Client: The target is an archaeal KH domain-containing protein: MAFFKDKTGVSPINCIGVNGSIIFVVESGSAKKAVGQNGEKVKAISSALKKDIKIVERGKTMEDTIEKFIYPIPFNSSKVVKGTLAILLKNPEDRKKLNGNGRKTLRQLRELVKMYHQNVRSVQLL

The starting minibinder is: SDETPEEIRERLRTIFEYIAEILREGKINRAIIANLLREARKLALMLEYVDQLEEVLRKAGSDEELKRAGMKILEAARAADAAQ

The two are predicted to dock like this:
């Protein structure tokens, strides 16, 4: 937390570790400052921590955060049902993009949406 | 594409649970239900063709019969998908 602020000038709301990466959650409008002009601040943090770094702006709602996190992939709707975050994609072919790399993006999203629904245990693309 | 029939059934179950939650709300968004039902229809159709192929596999007395009946079902499945 303090290291991130020292390097970026931004205080993160949360820090989420997910298998080889760290997600720093920042307030809406702060991501550009935290990343730096050519991503130099994020690159410096990534080098120092030896982790992949993602900066995510907190959305006002869960769907706002999902939209930003999976951008530019569109979706029709989402809901937490019995501990599963269900996402109905607009374009079925985008399932491959989100399921790629061992479902890394979906695991990150699962942990990220716990800010809104702490009981989420899985993510399913409809 | 690379889904198993069990994975398709799981998606269908989640769609119905999603619809059930919407129906319990005070204000119902019919567009979301319509989108969910459109996807559910595609999944149900895929499962129907899986069932037909499984029946042919059980009943075919020869490889020739399996090839003929199986290819007919696969052609129908492809045509139905294109119509969607």
């Amino acid at each position: 937390m303090a290291f991130f602020k020292d390097k970026t000038g931004v205080s993160p709301i949360n820090c989420i570790g997910v298998n080889g990466s760290i997600i720093f959650v920042v307030e809406s409008g702060s991501a550009k400052k935290a990343v730096g002009q050519n991503g130099e601040k994020v690159k410096a943090i990534s080098s120092a921590l030896k982790k992949d770094i993602k900066i995510v702006e907190r959305g006002k709602t869960m769907e706002d955060t999902i939209e930003k996190f999976i951008y530019p992939i569109p979706f029709n709707s989402s809901k937490v049902v019995k501990g599963t975050l269900a996402i109905l994609l607009k374009n079925p072919e985008d399932r491959k993009k989100l399921n790629g790399n061992g479902r890394k993006t979906l695991r990150q999203l699962r942990e990220l949406v716990k800010m809104y629904h702490q009981n989420v245990r899985s993510v399913q693309l409809l | 594409s690379d889904e198993t029939p069990e994975e398709i059934r799981e998606r269908l179950r989640t769609i119905f649970e999603y619809i059930a939650e919407i129906l319990r709300e005070g204000k119902i968004n019919r567009a979301i239900i319509a989108n969910l039902l459109r996807e559910a229809r595609k999944l149900a159709l895929m499962l129907e063709y899986v069932d037909q192929l499984e029946e042919v596999l059980r009943k075919a007395g020869s490889d020739e019969e399996l090839k003929r009946a199986g290819m007919k079902i696969l052609e129908a499945a492809r045509a139905a998908d294109a119509a969607q």

Consultant: The structures and binding outcomes here are all predictions, with no measured affinities behind them.

Client: What happens if the binder's Thr14, in helix 1, changes to Asn?

Consultant: Computed binding goes down sharply. Thr14 hydrogen-bonds to the target's Gln124 and rests against Leu126, while the Asn variant cannot be placed reliably. Threonine's compact, branched shape may be what fits here.

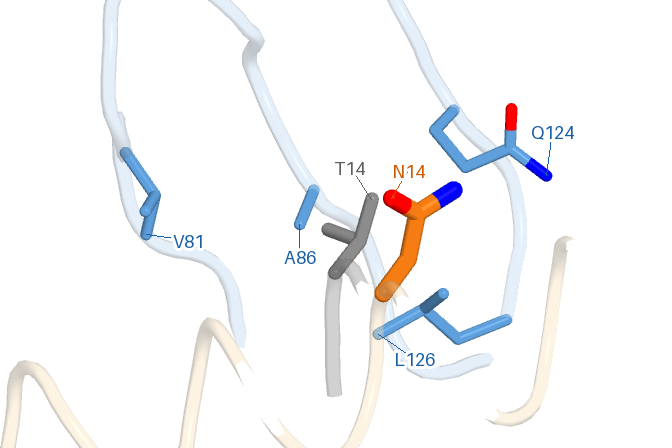
Thr14 to Asn near the target's Gln124 and Leu126, with the old side chain gray, the new one orange and target residues blue. The close-ups each come from a single predicted structure, whose polar contacts are dashed; only those that persist from model to model count as bonds in the text.

Client: And Leu36 to Phe, in helix 2?

Consultant: It is predicted to destabilize the complex greatly. Leu36 lies against the target's Leu88, and with Phe no dependable binding arrangement emerges. The rigid ring is probably too bulky.

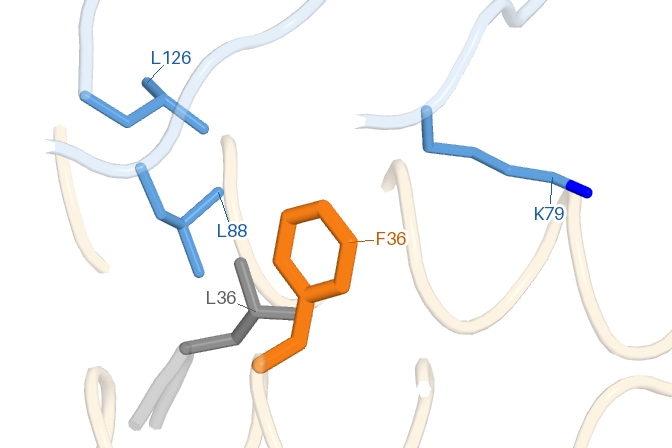
Leu36 to Phe, with the target's Lys79, Leu88 and Leu126.

Client: What about Ala76 to Glu, in helix 4?

Consultant: Computed binding is essentially unchanged. Neither side chain keeps contact with the target.

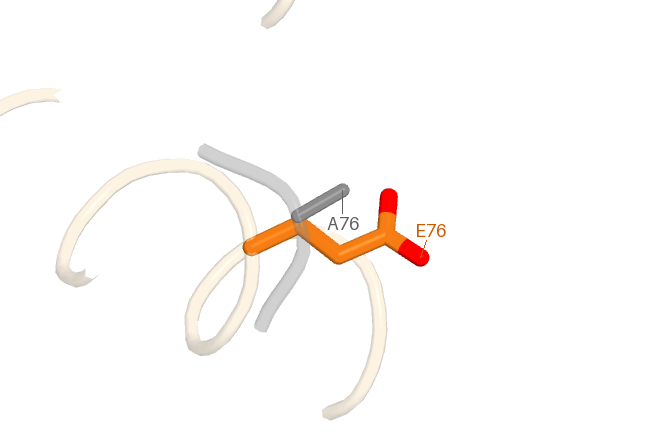
Ala76 to Glu, with no target residue close enough to show.

Client: How does Tyr18 to His fare, in helix 1?

Consultant: Computed binding falls steeply. Tyr18 hydrogen-bonds to the target's Ser77 and the Ser78 backbone, and covers Lys79, Val81, Ala86 and Leu126. The His variant has no convincing placement, perhaps because its smaller, more polar ring cannot fill that patch.

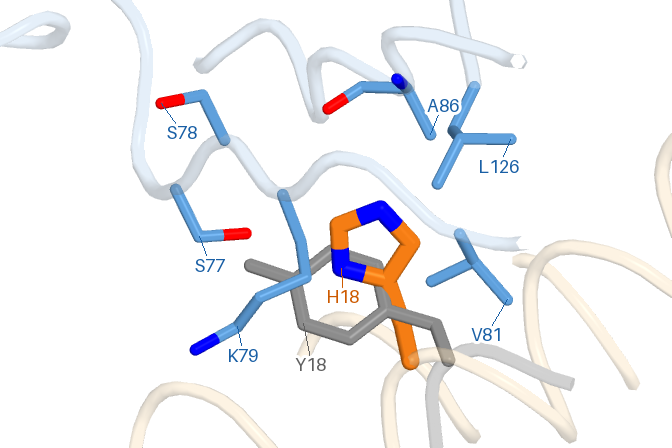
Tyr18 to His, with the target's Ser77, Ser78, Lys79, Val81, Ala86 and Leu126.

Client: What about its neighbor, Glu17 to Gln?

Consultant: Predicted stability holds level. Glu17 touches the target's Val81 and forms a salt bridge with Lys82, whereas Gln only leans on Lys82. That charge pair seems dispensable.

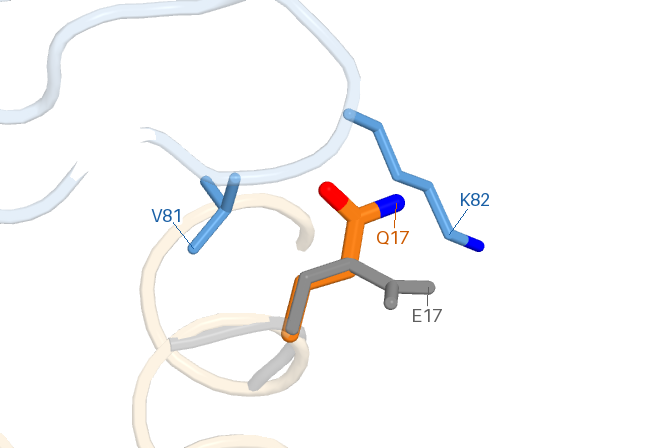
Glu17 to Gln beside the target's Val81 and Lys82.

Client: Suppose Lys59, in helix 3, changes to Glu?

Consultant: Computed binding stays about the same. The charge reverses, but neither residue engages the target.

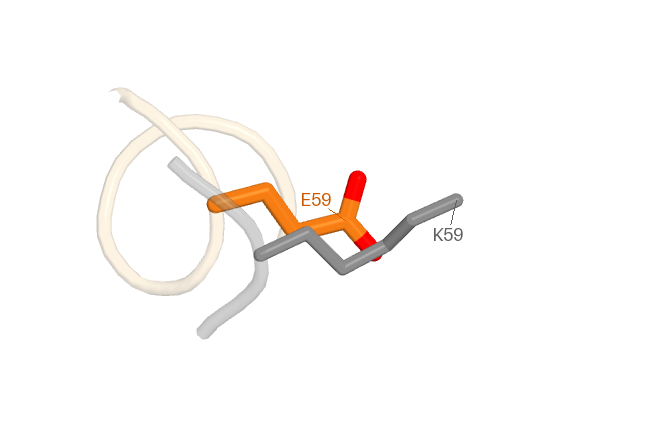
Lys59 to Glu, with no target residue nearby.

Client: What does Leu36 to Glu do?

Consultant: The complex is predicted to be far less stable. Leucine's contact with the target's Leu88 gives way to an uncertain placement. Burying a carboxylate against that nonpolar side chain is likely costly.

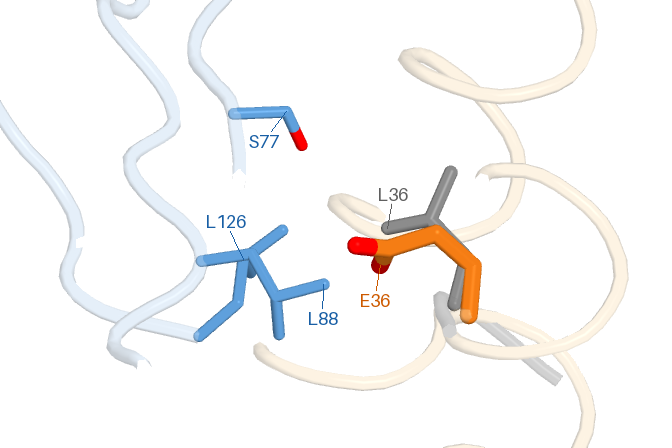
Leu36 to Glu, laid onto the earlier design's pose, with the target's Ser77, Leu88 and Leu126.

Client: And Asn35 to Gln, also in helix 2?

Consultant: This step is predicted to stabilize the complex, so it becomes the incumbent. Asn35 only grazes the target's Asn76 and Leu88. Gln hydrogen-bonds to Asn76 and the Leu89 backbone and settles against Leu88, so its extra methylene appears to supply the reach. The binder's Ile32 also gains contact with Asn76 and Leu88, while Thr14 slips off Leu126.

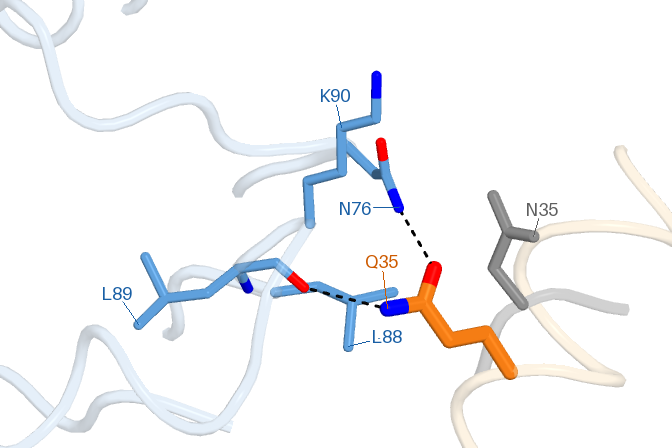
Asn35 to Gln, with the target's Asn76, Leu88, Leu89 and Lys90.

Client: With Gln35 in place, what about Ile32 to Arg, on the same helix?

Consultant: Computed binding goes down. Ile32 touches the target's Asn76, Ser77 and Leu88. Arg stays against Ser77 and Leu88 and adds hydrogen bonds to Ser77 and the Asn76 backbone. These apparently fail to offset placing a long, positive side chain on a lysine-rich target.

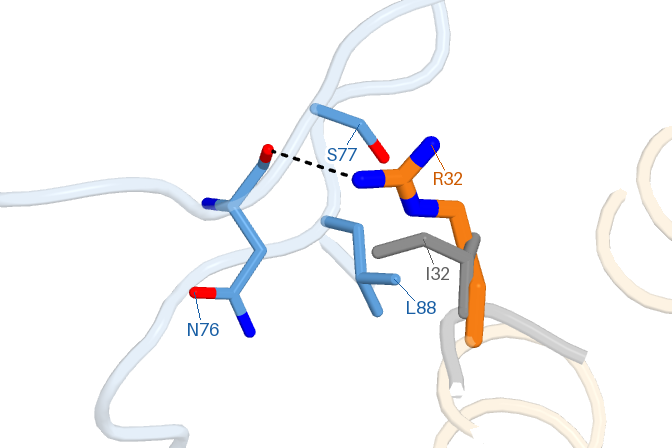
Ile32 to Arg, with the target's Asn76, Ser77 and Leu88.

Client: What comes of Ala69 to Leu, in helix 4?

Consultant: There is no real shift in computed binding. Like Ala, the larger Leu makes no lasting contact with the target.

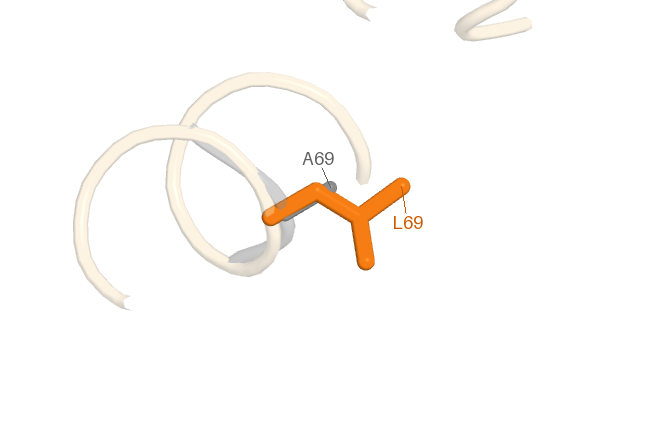
Ala69 to Leu, with no target residue in range.

Client: And Leu36 to Arg?

Consultant: It is predicted to destabilize the complex severely, leaving no trustworthy placement. Since Phe, Glu and Arg all fare badly, the spot against the target's Leu88 seems to need both leucine's size and its nonpolar character.

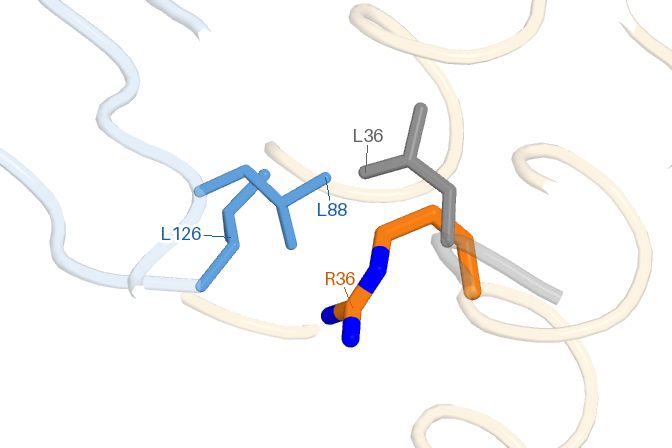
Leu36 to Arg near the target's Leu88 and Leu126.

Client: How about Thr14 to Val?

Consultant: Computed binding matches the incumbent's fairly closely. Val gives up the hydrogen bond to the target's Gln124 but still touches it, and adds Thr84 and Leu126. Val shares threonine's branched shape and Asn does not, suggesting that shape matters more than polarity.

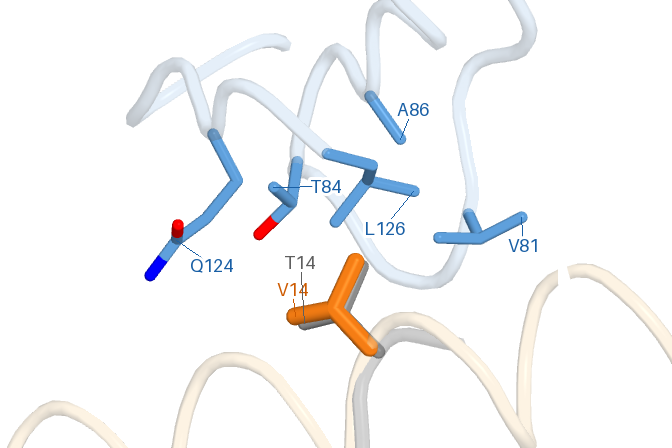
Thr14 to Val, with the target's Val81, Thr84, Ala86, Gln124 and Leu126.

Client: What happens with Ile32 to Asp?

Consultant: Computed binding goes up, and Asp32 joins Gln35 in the incumbent. Asp keeps only the contact with the target's Leu88, losing Asn76 and Ser77. Elsewhere, the binder's Glu7 gains a salt bridge to Arg103, Thr14 returns to Leu126, and Tyr18 hydrogen-bonds to the Ser77 backbone. A short, negative side chain may let the binder seat better on this basic surface, which would also fit the Arg result.

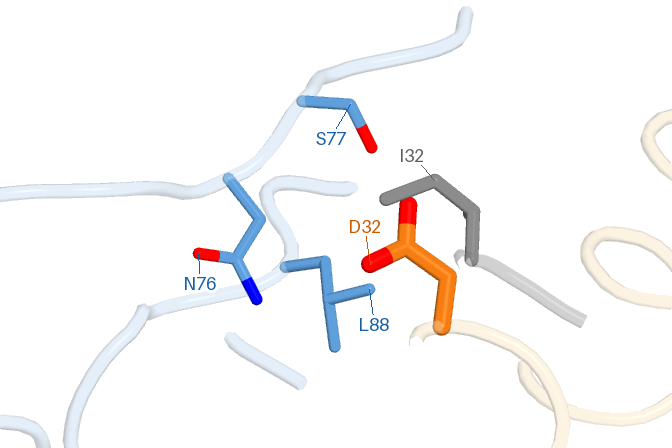
Ile32 to Asp, with the target's Asn76, Ser77 and Leu88.

Client: And Arg11 to Trp, in helix 1?

Consultant: Computed binding drops drastically. Arg11 lies against the target's Leu126 and Arg95, despite sharing the latter's charge. The Trp variant finds no credible placement, possibly because a broad ring cannot follow the path of a slender, flexible chain.

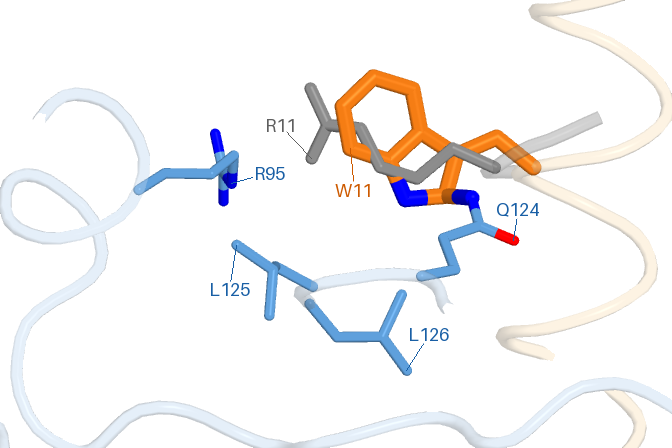
Arg11 to Trp, with the target's Arg95, Gln124, Leu125 and Leu126.

Client: What about Glu7 to Tyr, a turn earlier?

Consultant: This is predicted to destabilize the complex. Glu7 has a salt bridge with the target's Arg103, which Tyr merely brushes. The binder's Asp2 picks up Arg103, Glu39 replaces Glu3 at Arg95, Arg11 leaves Arg95 and bonds to the Leu125 backbone, and Glu10 loses Gln124. That rearrangement seems not to compensate.

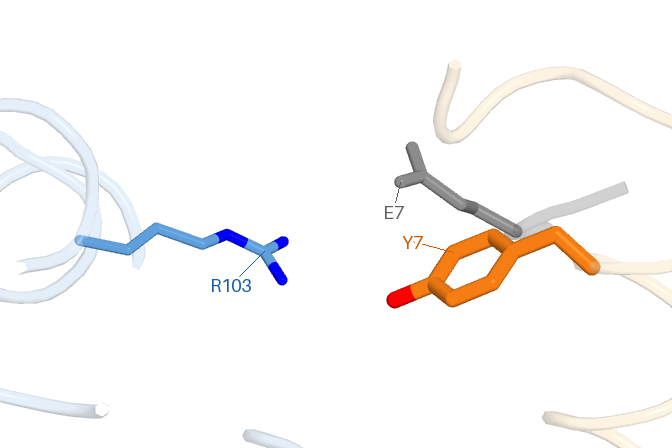
Glu7 to Tyr beside the target's Arg103.

Client: And Glu10 to Leu, on that helix?

Consultant: The change is about neutral for computed binding. A hydrogen bond to the target's Gln124 becomes simple packing against it, and either appears adequate.

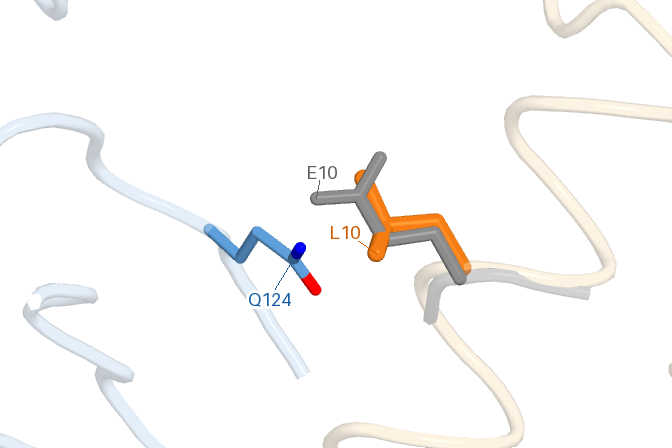
Glu10 to Leu beside the target's Gln124.

Client: How does Ile8 to Lys turn out, also in helix 1?

Consultant: It is predicted to stabilize the complex greatly, and Lys8 enters the incumbent. Neither Ile nor Lys holds a contact with the target. The binder's Glu39 now touches the target's Pro92, Glu10 loses its bond to Gln124, and the binder's Arg78 approaches the similarly charged Lys82. These contacts do not explain so large a gain.

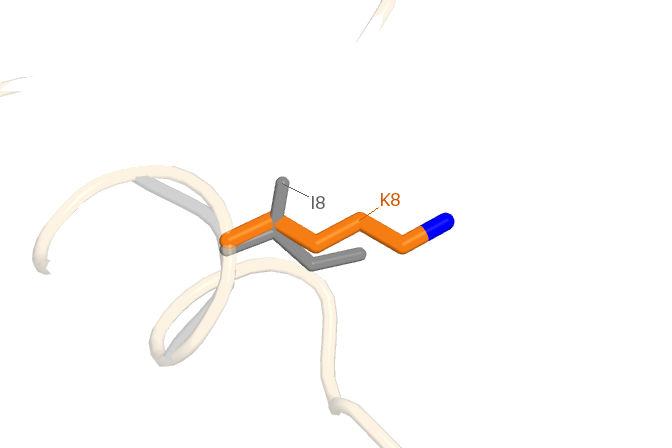
Ile8 to Lys, with no target residue close enough to show.

Client: What about Glu25 to Lys, in the loop after helix 1?

Consultant: Down goes computed binding. A salt bridge with the target's Lys79 becomes a meeting of positive charges, and the binder's Tyr18 loses contact with Leu88. Repulsion is the likely cause.

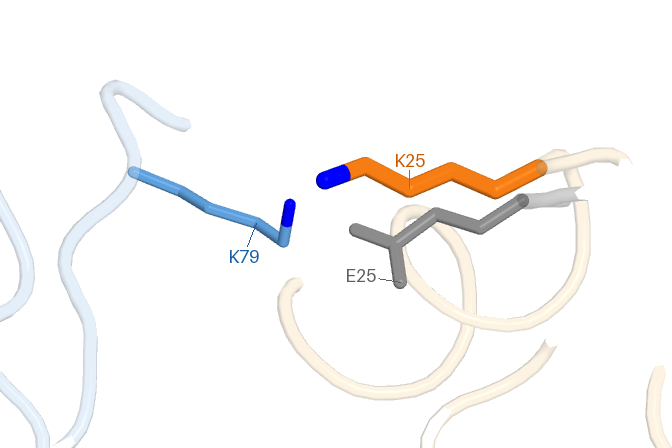
Glu25 to Lys beside the target's Lys79.

Client: And Tyr18 to Phe?

Consultant: Computed binding hardly moves, so Tyr stays. Phe loses the hydrogen bonds to the target's Ser77 and Ser78 but still covers them, along with Lys79, Ala86, Leu88 and Leu126. The binder's Glu7 also releases Arg103, and Arg11 leaves Arg95. Set beside the His result, this suggests that the hydrophobic ring matters more than the hydroxyl.

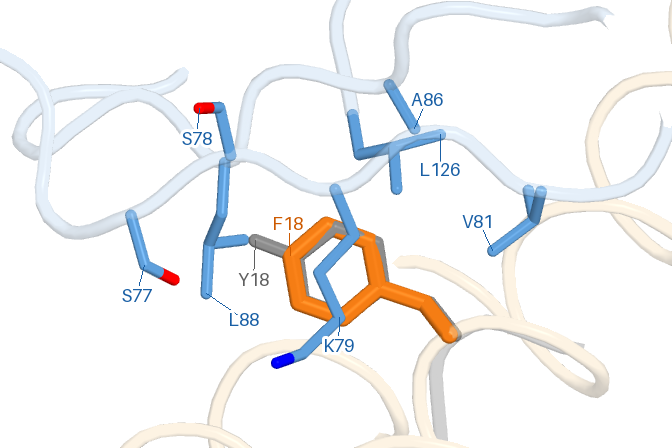
Tyr18 to Phe, with the target's Ser77, Ser78, Lys79, Val81, Ala86, Leu88 and Leu126.

Client: Which design comes out best overall?

Consultant: The one combining Asn35 to Gln, Ile32 to Asp and Ile8 to Lys. It is predicted to bind far better than the start, with a confidently modelled interface.

Its sequence is: SDETPEEKRERLRTIFEYIAEILREGKINRADIAQLLREARKLALMLEYVDQLEEVLRKAGSDEELKRAGMKILEAARAADAAQ

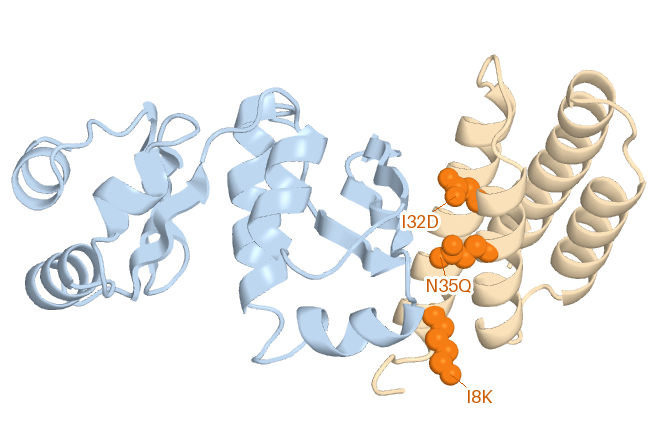
The final complex, with the target pale blue, the binder pale orange and side chains differing from the start as orange spheres.

Client: So what does this target want from a binder?

Consultant: The predictions favor close-fitting cover for the target's strands around Ala86, Leu88 and Leu126. On the binder, that means Tyr or Phe at 18, Leu at 36, a small branched residue at 14 and the slender Arg at 11. They also favor Gln at 35, reaching the target's Asn76 and Leu89 backbone, Asp at 32, and Lys at 8 for reasons that remain unclear.

Around the rim, they favor Glu at 25 facing the target's Lys79 and Glu at 7 facing Arg103, although the latter salt bridge can lapse at little predicted cost. Binder positions 10, 17, 59, 69 and 76 tolerate the changes tried. What to avoid, by these predictions, is positive charge at 25 or 32, large rings at 7, 11 or 36, either charge at 36, Asn at 14 and His at 18.